# Designing a nanobody against 7,8-dihydroneopterin aldolase

The target is 7,8-dihydroneopterin aldolase from Deinococcus: MNSRVVLQGLEFFARHGVFAAETELGARFVVDAELHYPFADLNDDLSGAVNYAEAYALIAQLVTQERFDLIETLAARIARGLLAAHLPLQRVTVRVHKPAAPVAGIFRDIYAELTLDRETQSA

The starting binder is a nanobody (VHH) of 118 residues: QVQLVEYGGGSVQAGGYLRLSCVASGSTSPPSAMGWYRQAPGKERELVASISLGRFTNYADSVKGRFTISRDNAKNTVYLQMNSLKPEDTAVYYCAAALSSNGGRIYWGQGTQVTVSS

Modelled complex:
């Protein structure tokens, strides 16, 4: 059984990318984050849940206060940060979308996706 | 290399209290989260309580209302106040810390024995 809370469609303005136009002009980025943790024994109590407001704040900080050449790197930093900040998390999936990527072509979206499992009690 | 050292374990009678503390050293920044796990003989290690850098707390259902976690970020220290102790709380208690620089991997302390007798 898998349970998760999803922060979907988080929009930011940022300057990630390798091309000068990207770093000088910036673009819209969209982030999805799936926070996988057990829902059993919550008892309608915040102390049993992952604080998704804190998760949002961490994502916003990484997207807007840091700059990366690759959206793959940003996705990895978000995923590692979420796991580090929330001990109850067992798995996180992060998608970083770059719909205005400077690619000559017609498309709806380009995104990087990363799923990380927590390495707890592994040998 | 982050190192965790636990203090405050021991033996008490049921209904008693203990306060655990754990100091994290070897990191230039506070861990993103700290917490306590426990492992009784023949059982899997379980999360007892955790606290985020922003001090948001999580508790196992079995300890809610009896245990309180807190942290001092200036000292990189986490505390577990354990009240109304029961024999089923008997376990080795492990301090845990996670850092984003390590992909969220949990660093473990050596553990401290807590024994609650009837």
């Amino acid at each position: 059984m898998n349970s998760r809370v999803v922060l979907q469609g988080l929009e930011f303005f940022a300057r990630h990318g390798v091309f000068a136009a990207e770093t000088e002009l910036g673009a819209r980025f969209v982030v999805d984050a799936e926070l996988h943790y057990p829902f059993a024994d919550l008892n309608d109590d915040l102390s049993g849940a992952v604080n998704y407001a804190e998760a949002y704040a961490l994502i916003a900080q990484l997207v807007t206060q840091e700059r990366f050449d690759l959206i793959e790197t940003l996705a990895a930093r978000i995923a590692r940060g979420l796991l580090a900040a929330h001990l109850p998390l067992q798995r996180v999936t992060v998608r970083v979308h770059k719909p205005a990527a400077p690619v000559a072509g017609i498309f709806r979206d380009i995104y990087a996706e990363l799923t990380l499992d927590r390495e707890t009690q592994s040998a | 290399q982050v190192q965790l050292v636990e203090y405050g374990g021991g033996s008490v009678q049921a209904g008693g209290y203990l306060r655990l503390s754990c100091v994290a050293s070897g990191s230039t920044s506070p861990p993103s989260a700290m917490g306590w796990y426990r492992q009784a003989p023949g059982k899997e290690r379980e999360l007892v309580a955790s606290i985020s850098l922003g001090r948001f707390t999580n508790y196992a259902d079995s300890v809610k209302g009896r245990f309180t976690i807190s942290r001092d970020n200036a000292k990189n220290t986490v505390y577990l106040q354990m009240n109304s102790l029961k024999p089923e709380d008997t376990a080795v208690y492990y301090c845990a810390a996670a850092l984003s620089s390590n992909g969220g991997r949990i660093y473990w302390g050596q553990g401290t024995q807590v024994t609650v007798s009837s």

The site spans three parts of the target: the stretch from D41 to E54, a helix carrying A84 and A85 with the loop through L87 and P88 after it, and the tail from R118 onward. The nanobody's CDR2 lies mainly along the first, CDR1 meets the helix end, and CDR3 reaches from the helix to the tail. Numbering is sequential along each chain and follows no antibody scheme.

All structures and judgments of binding here come from prediction, and none from measurement. Mutations are always in the binder, and each design is built on and compared with the best so far, called the incumbent.

## CDR3 and the target's tail

Design 1 is L99V/R105N. Binder L99 only grazes target A84, and R105 is just within reach of target E119. The design scores about level with the starting sequence, which remains the incumbent. V99 is as peripheral as the leucine, while N105 packs against E119 and hydrogen-bonds to it. A polar contact on a loop may add little because water can serve both partners equally well.

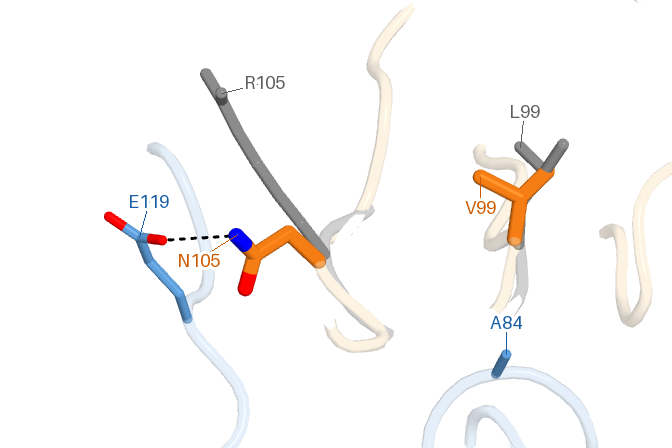
L99V/R105N beside target A84 and E119, with old side chains in gray, new ones in orange and target residues in blue. These views use one predicted model apiece and draw its polar contacts as dashes; only those that persist from model to model count as bonds in the text.

## CDR2 and CDR1 around the helix end

Design 2 makes the single mutation S52T, at a serine that hydrogen-bonds to target E54. The modelled interaction gets stronger, and this design becomes the incumbent. Threonine keeps the hydrogen bond and also packs against E54; farther off, binder N58 now rests on target G48 and binder K64 on target S47. The added methyl group probably improves the fit while leaving the hydroxyl available to the carboxylate.

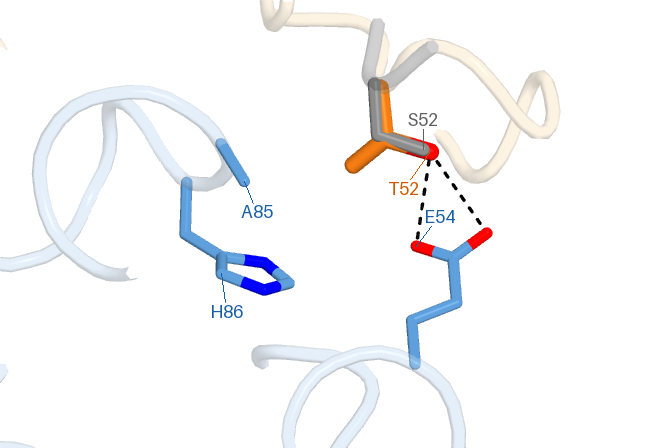
S52T with target E54, A85 and H86.

Design 3 combines S50M/N58D. Binder S50 sits against target L87, while N58 touches target G48 and P88 and hydrogen-bonds to the backbone of A49. The design scores far below the incumbent. No reliable pose emerges, so there are no new contacts to read. Methionine may crowd L87, or aspartate may be unable to replace the amide as a hydrogen-bond donor.

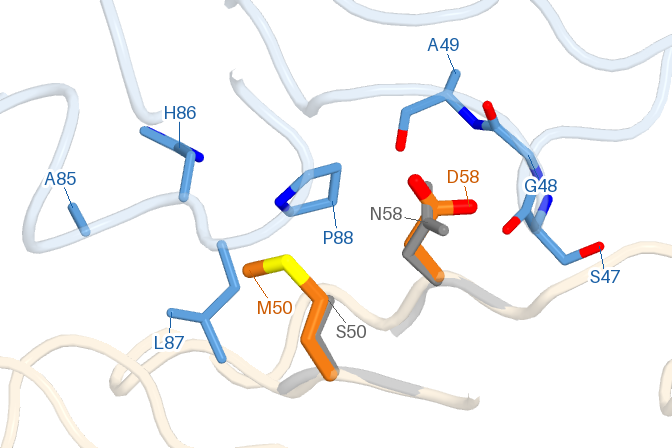
S50M/N58D laid onto the incumbent's pose, near target G48, A49, L87 and P88.

Design 4, S50M/N58H, replaces the same serine beside target L87 and puts histidine in place of the asparagine that bonds to target A49. It too comes out far behind in the prediction, with no trustworthy placement. The shared methionine is a natural suspect, but both designs also lose N58, so the cause stays open.

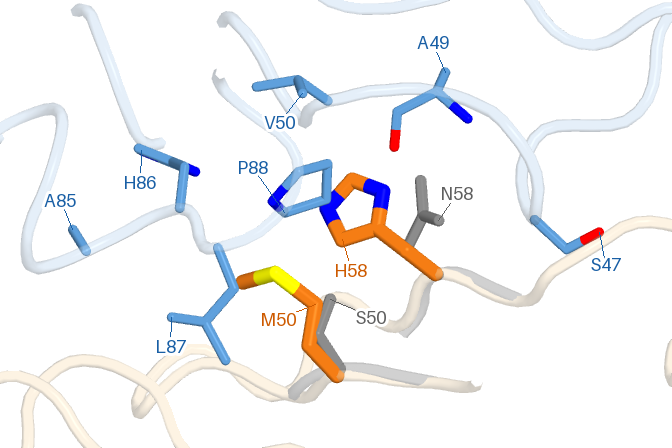
S50M/N58H laid onto the incumbent's pose, near target S47, A49, L87 and P88.

Design 5 changes CDR1 with S32F/A33I. Binder S32 rests on target A84 and A85; A33 makes a main-chain hydrogen bond with A84 and lies against A85 and L87. The modelled interaction gets much weaker, and the docking becomes uncertain. Where two backbones approach this closely, there is plausibly no room for one or both of the larger side chains.

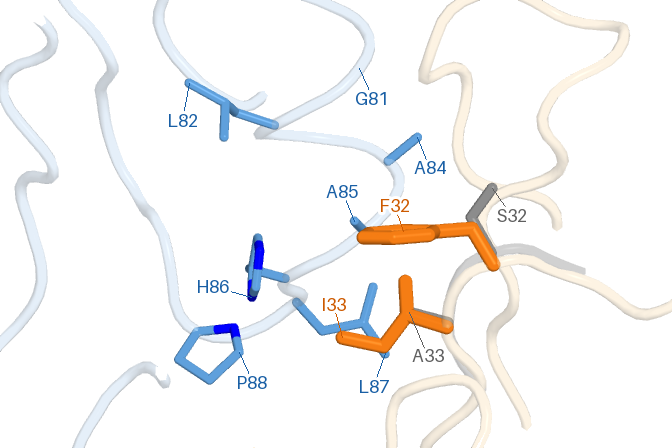
S32F/A33I laid onto the incumbent's pose, near target A84, A85 and L87.

Design 6 is S50R/Y59L, altering the serine against target L87 and a tyrosine whose backbone hydrogen-bonds to that of target S47. It scores far below the incumbent and yields no dependable complex. A long, charged arginine seems ill suited to a spot beside leucine, although losing the tyrosine ring could also disturb the binder's strand.

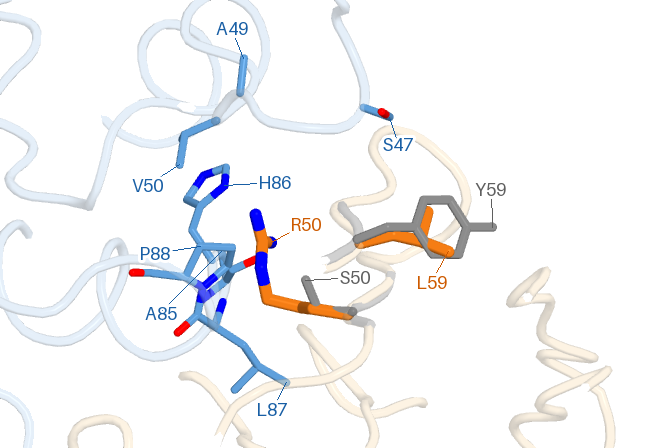
S50R/Y59L laid onto the incumbent's pose, near target S47, L87 and P88.

Design 7 tests A33S alone, at the alanine that meets target A84, A85 and L87. The prediction is essentially unchanged, and the incumbent stays. Serine preserves alanine's contacts and adds a side-chain hydrogen bond to the backbone of A84. The hydroxyl fits, but its bond may only repay the cost of shedding water.

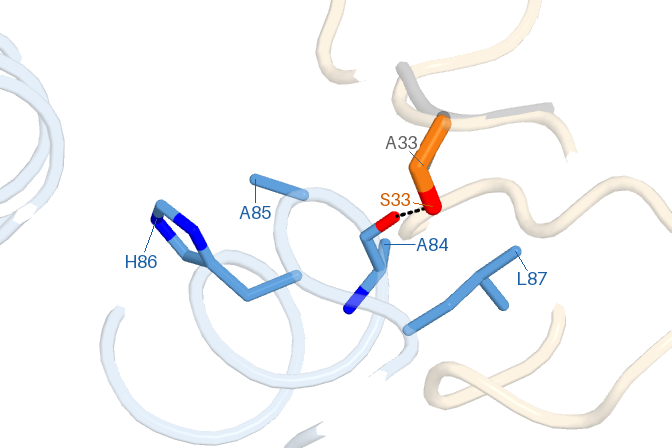
A33S with target A84, A85, H86 and L87.

Design 8 pairs T52S/F56Y. Binder T52 bonds to and packs against target E54, and F56 lies on target L46 and N51. The pair comes out behind in the prediction. Y56 hydrogen-bonds to the target backbone at L46 and A49 and packs against N51 and E54, while binder D61 gains a bond to target N43. S52 still bonds to E54, but the packing gained in design 2 disappears. Undoing that mutation probably explains the setback, leaving the tyrosine's own effect unclear.

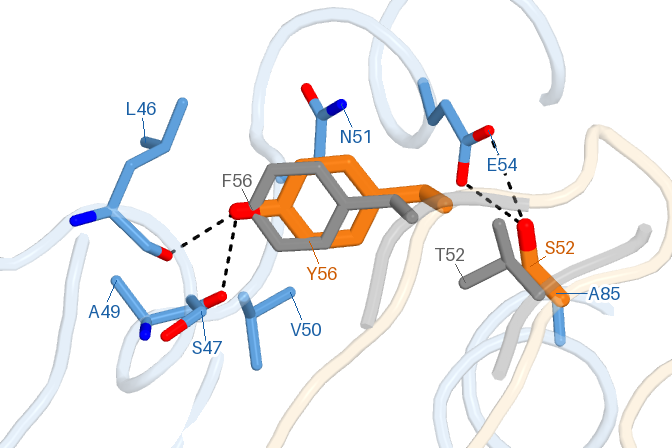
T52S/F56Y with target L46, A49, N51 and E54.

Design 9 carries F56D/G103R, replacing the ring on target L46 and N51 and a glycine that lightly brushes target R80. The modelled interaction gets far weaker, with no settled pose. Aspartate gives up the ring's surface and puts negative charge near target E54, while arginine brings positive charge near R80. Either could be responsible.

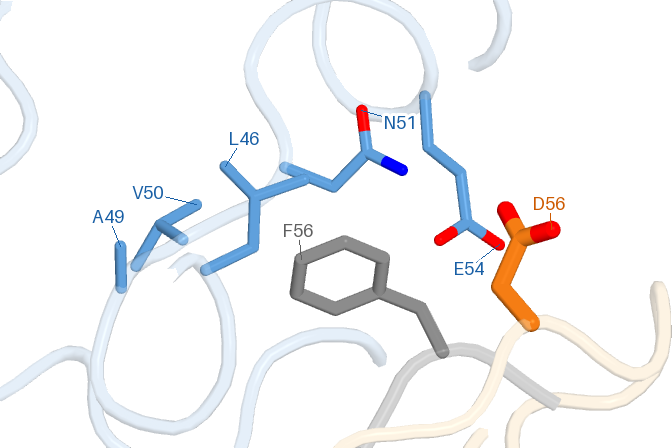
F56D with target L46, A49, N51 and E54.

Design 10 is G35S/S50A. Both original residues face target L87, G35 at the margin and S50 in direct contact. The design scores far below the incumbent, and its position on the target is unreliable. Alanine is smaller than serine, so bulk at position 50 cannot explain this result. The S50 hydroxyl may matter, or position 35 may have no room for a side chain.

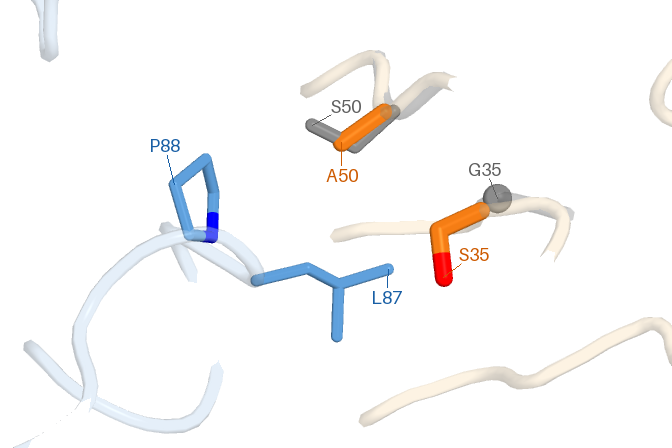
G35S/S50A laid onto the incumbent's pose, near target L87 and P88.

Design 11 joins A33S/T57P. Binder A33 sits against target A84, A85 and L87, and T57 skims target L46 and S47. This combination scores above the incumbent and replaces it, so both mutations join T52. S33 again adds its bond to the A84 backbone. P57 scarcely reaches target S47, but binder Y59 now packs on that residue and K64 no longer does. Since A33S alone made no clear difference, proline probably contributes, alone or with the serine, perhaps by stiffening CDR2.

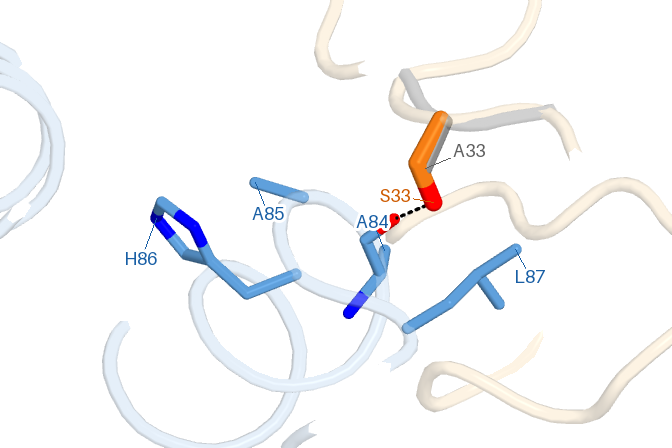
A33S beside target A84, A85, H86 and L87.

## The CDR2 strand and CDR3

Design 12 is N58Y/G104A. Binder N58 bonds to the backbone of target A49 and touches P88, while the backbone of G104 bonds to target R118. The prediction barely moves, and design 11 remains the incumbent. Y58 trades the hydrogen bond for packing on target G48, A49 and P88. A104 packs on target L116 and E119 and makes a main-chain bond with E119; binder G103 takes over the bond to R118, and S32 slips off target A85. Gains and losses appear to cancel, so N58 is replaceable in at least this setting.

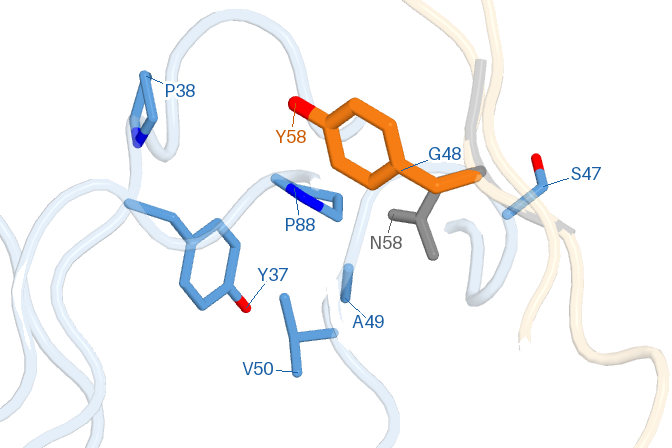
N58Y with target S47, G48, A49 and P88.

Design 13 introduces F56Y/S100A. The phenylalanine lies on target L46 and N51, and S100 is at the fringe of target R80, G81 and A84. The design comes out ahead in the prediction and is the new incumbent, carrying both mutations forward. Y56 keeps the ring's packing and hydrogen-bonds to the backbone at L46 and A49, while A100 remains peripheral. The tyrosine hydroxyl is the likelier source of the gain, though it is not tested alone. Unlike design 8, this one retains T52.

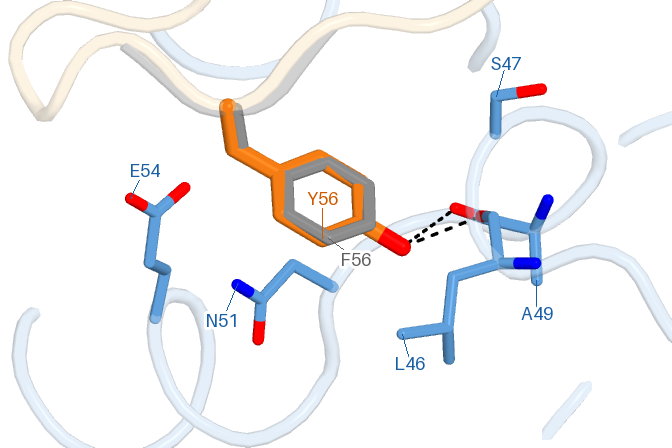
F56Y with target L46, S47, A49, N51 and E54.

## Contacts near E54 and A84

Design 14 makes T52L, replacing the threonine that bonds to and packs against target E54. The modelled interaction gets much weaker. Leucine packs on target E54 and A85 but cannot make the hydrogen bond. Binder R55 gains a salt bridge to E54 and N58 touches target G48, while Y59 loses its packing on target S47 and D61 its bond to target D41. The larger, nonpolar side chain seems both to forfeit a useful bond and to shift the strand.

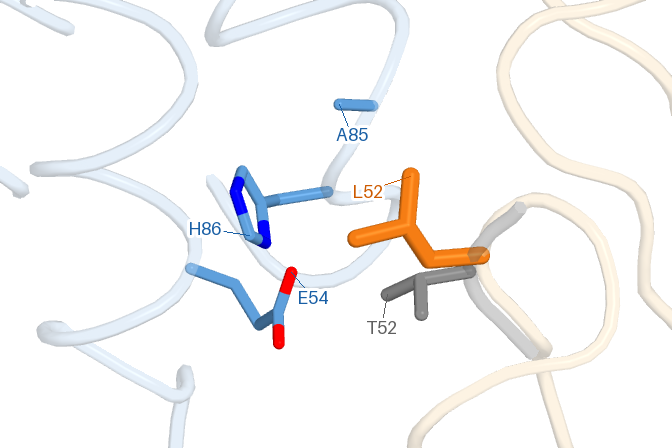
T52L with target E54, A85 and H86.

Design 15 is S32A, at a serine resting on target A84. It scores on a par with the incumbent and is not kept. Alanine makes the same contact, which suggests that the hydroxyl contributes little here.

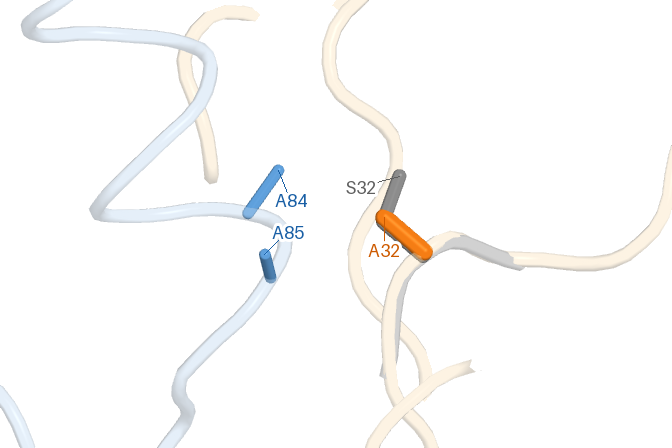
S32A with target A84 and A85.

Design 16, T52R, puts a positive charge in place of the threonine bonded to target E54. It falls far behind in the prediction. Arginine does form a salt bridge with E54, and it packs on target A85 and H86. However, binder Y56 loses its bonds to target L46 and A49 and its packing on N51, moving against E54 instead. A new bond from binder K64 to target L42 does not make up the loss. As with leucine, a large residue at 52 appears to displace neighbouring contacts.

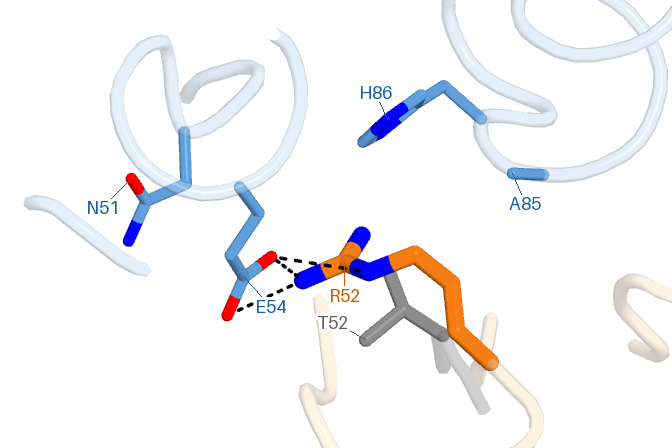
T52R with target N51, E54, A85 and H86.

## Along the L46 to N51 stretch

Design 17 combines Y56L/A96F. Binder Y56 packs on target L46 and N51 and bonds to the backbone of L46 and A49; A96 hardly reaches target L87. The design scores far below the incumbent, with no credible pose. Leucine lacks both ring and hydroxyl, and phenylalanine may crowd L87 or the binder's own structure. Their effects cannot be separated.

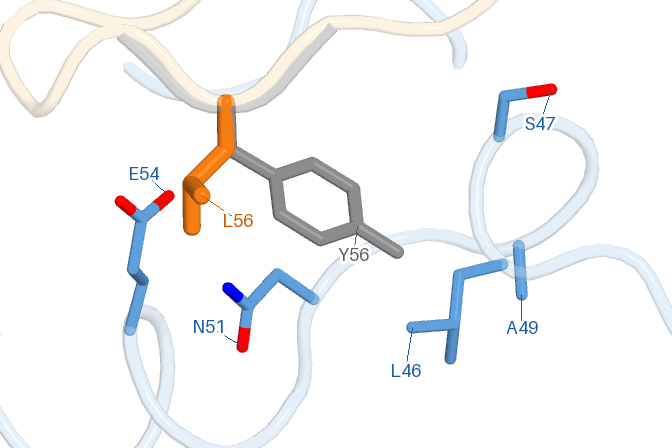
Y56L laid onto the incumbent's pose, near target L46, A49, N51 and E54.

Design 18 is N58E/L99N. In the incumbent, N58 bonds to the backbone of target S47 and A49 and packs on S47 and P88, while L99 grazes target A84. The modelled interaction gets weaker. E58 packs on A49 and P88 without those hydrogen bonds, and N99 stays marginal. Glutamate probably costs more: it cannot donate to backbone carbonyls and, unlike tyrosine, offers no broad ring in exchange.

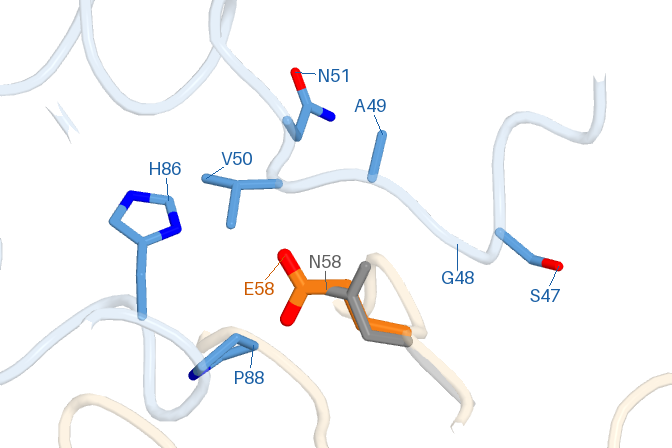
N58E with target S47, A49 and P88.

## What this target wants from a binder

The best design overall is design 13, which carries A33S/S52T/F56Y/T57P/S100A. It scores far above the starting nanobody, and its interface is predicted with confidence.

Its sequence is: QVQLVEYGGGSVQAGGYLRLSCVASGSTSPPSSMGWYRQAPGKERELVASITLGRYPNYADSVKGRFTISRDNAKNTVYLQMNSLKPEDTAVYYCAAALASNGGRIYWGQGTQVTVSS

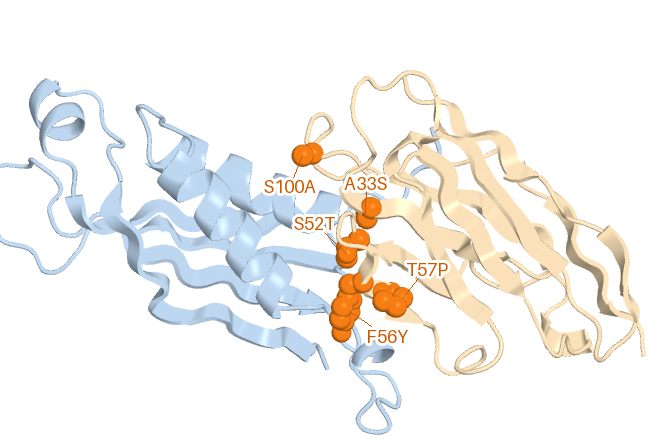
The whole final complex, with the target in pale blue, the binder in pale orange and side chains that differ from the start as orange spheres.

The predictions favor a binder whose CDR2 fits closely along the target's L46 to E54 stretch. The clearest preference is at binder position 52, for a small hydroxyl-bearing residue facing target E54. Threonine does better than serine, and leucine and arginine do far worse, even with a salt bridge on offer. Position 56 appears to want an aromatic ring on target L46 and N51, preferably tyrosine, which can also bond to the backbone. Proline at 57 probably helps shape the loop. At 58, asparagine supplies backbone hydrogen bonds and tyrosine may substitute through packing, whereas both designs with an acid there fall behind.

Around target A84, A85 and L87, the predictions favor small side chains: serine or alanine at binder positions 32 and 33, and the original G35, S50 and A96. Every design that changes S50 scores far lower, though always with a second mutation. The CDR3 contacts with the target's tail seem more adaptable, with no predicted gain from the rearrangements tried. The changes to avoid are those that add bulk at the helix end, remove the ring at 56, or gain one attractive contact by disturbing the hydrogen bonds between CDR2 and the target's backbone.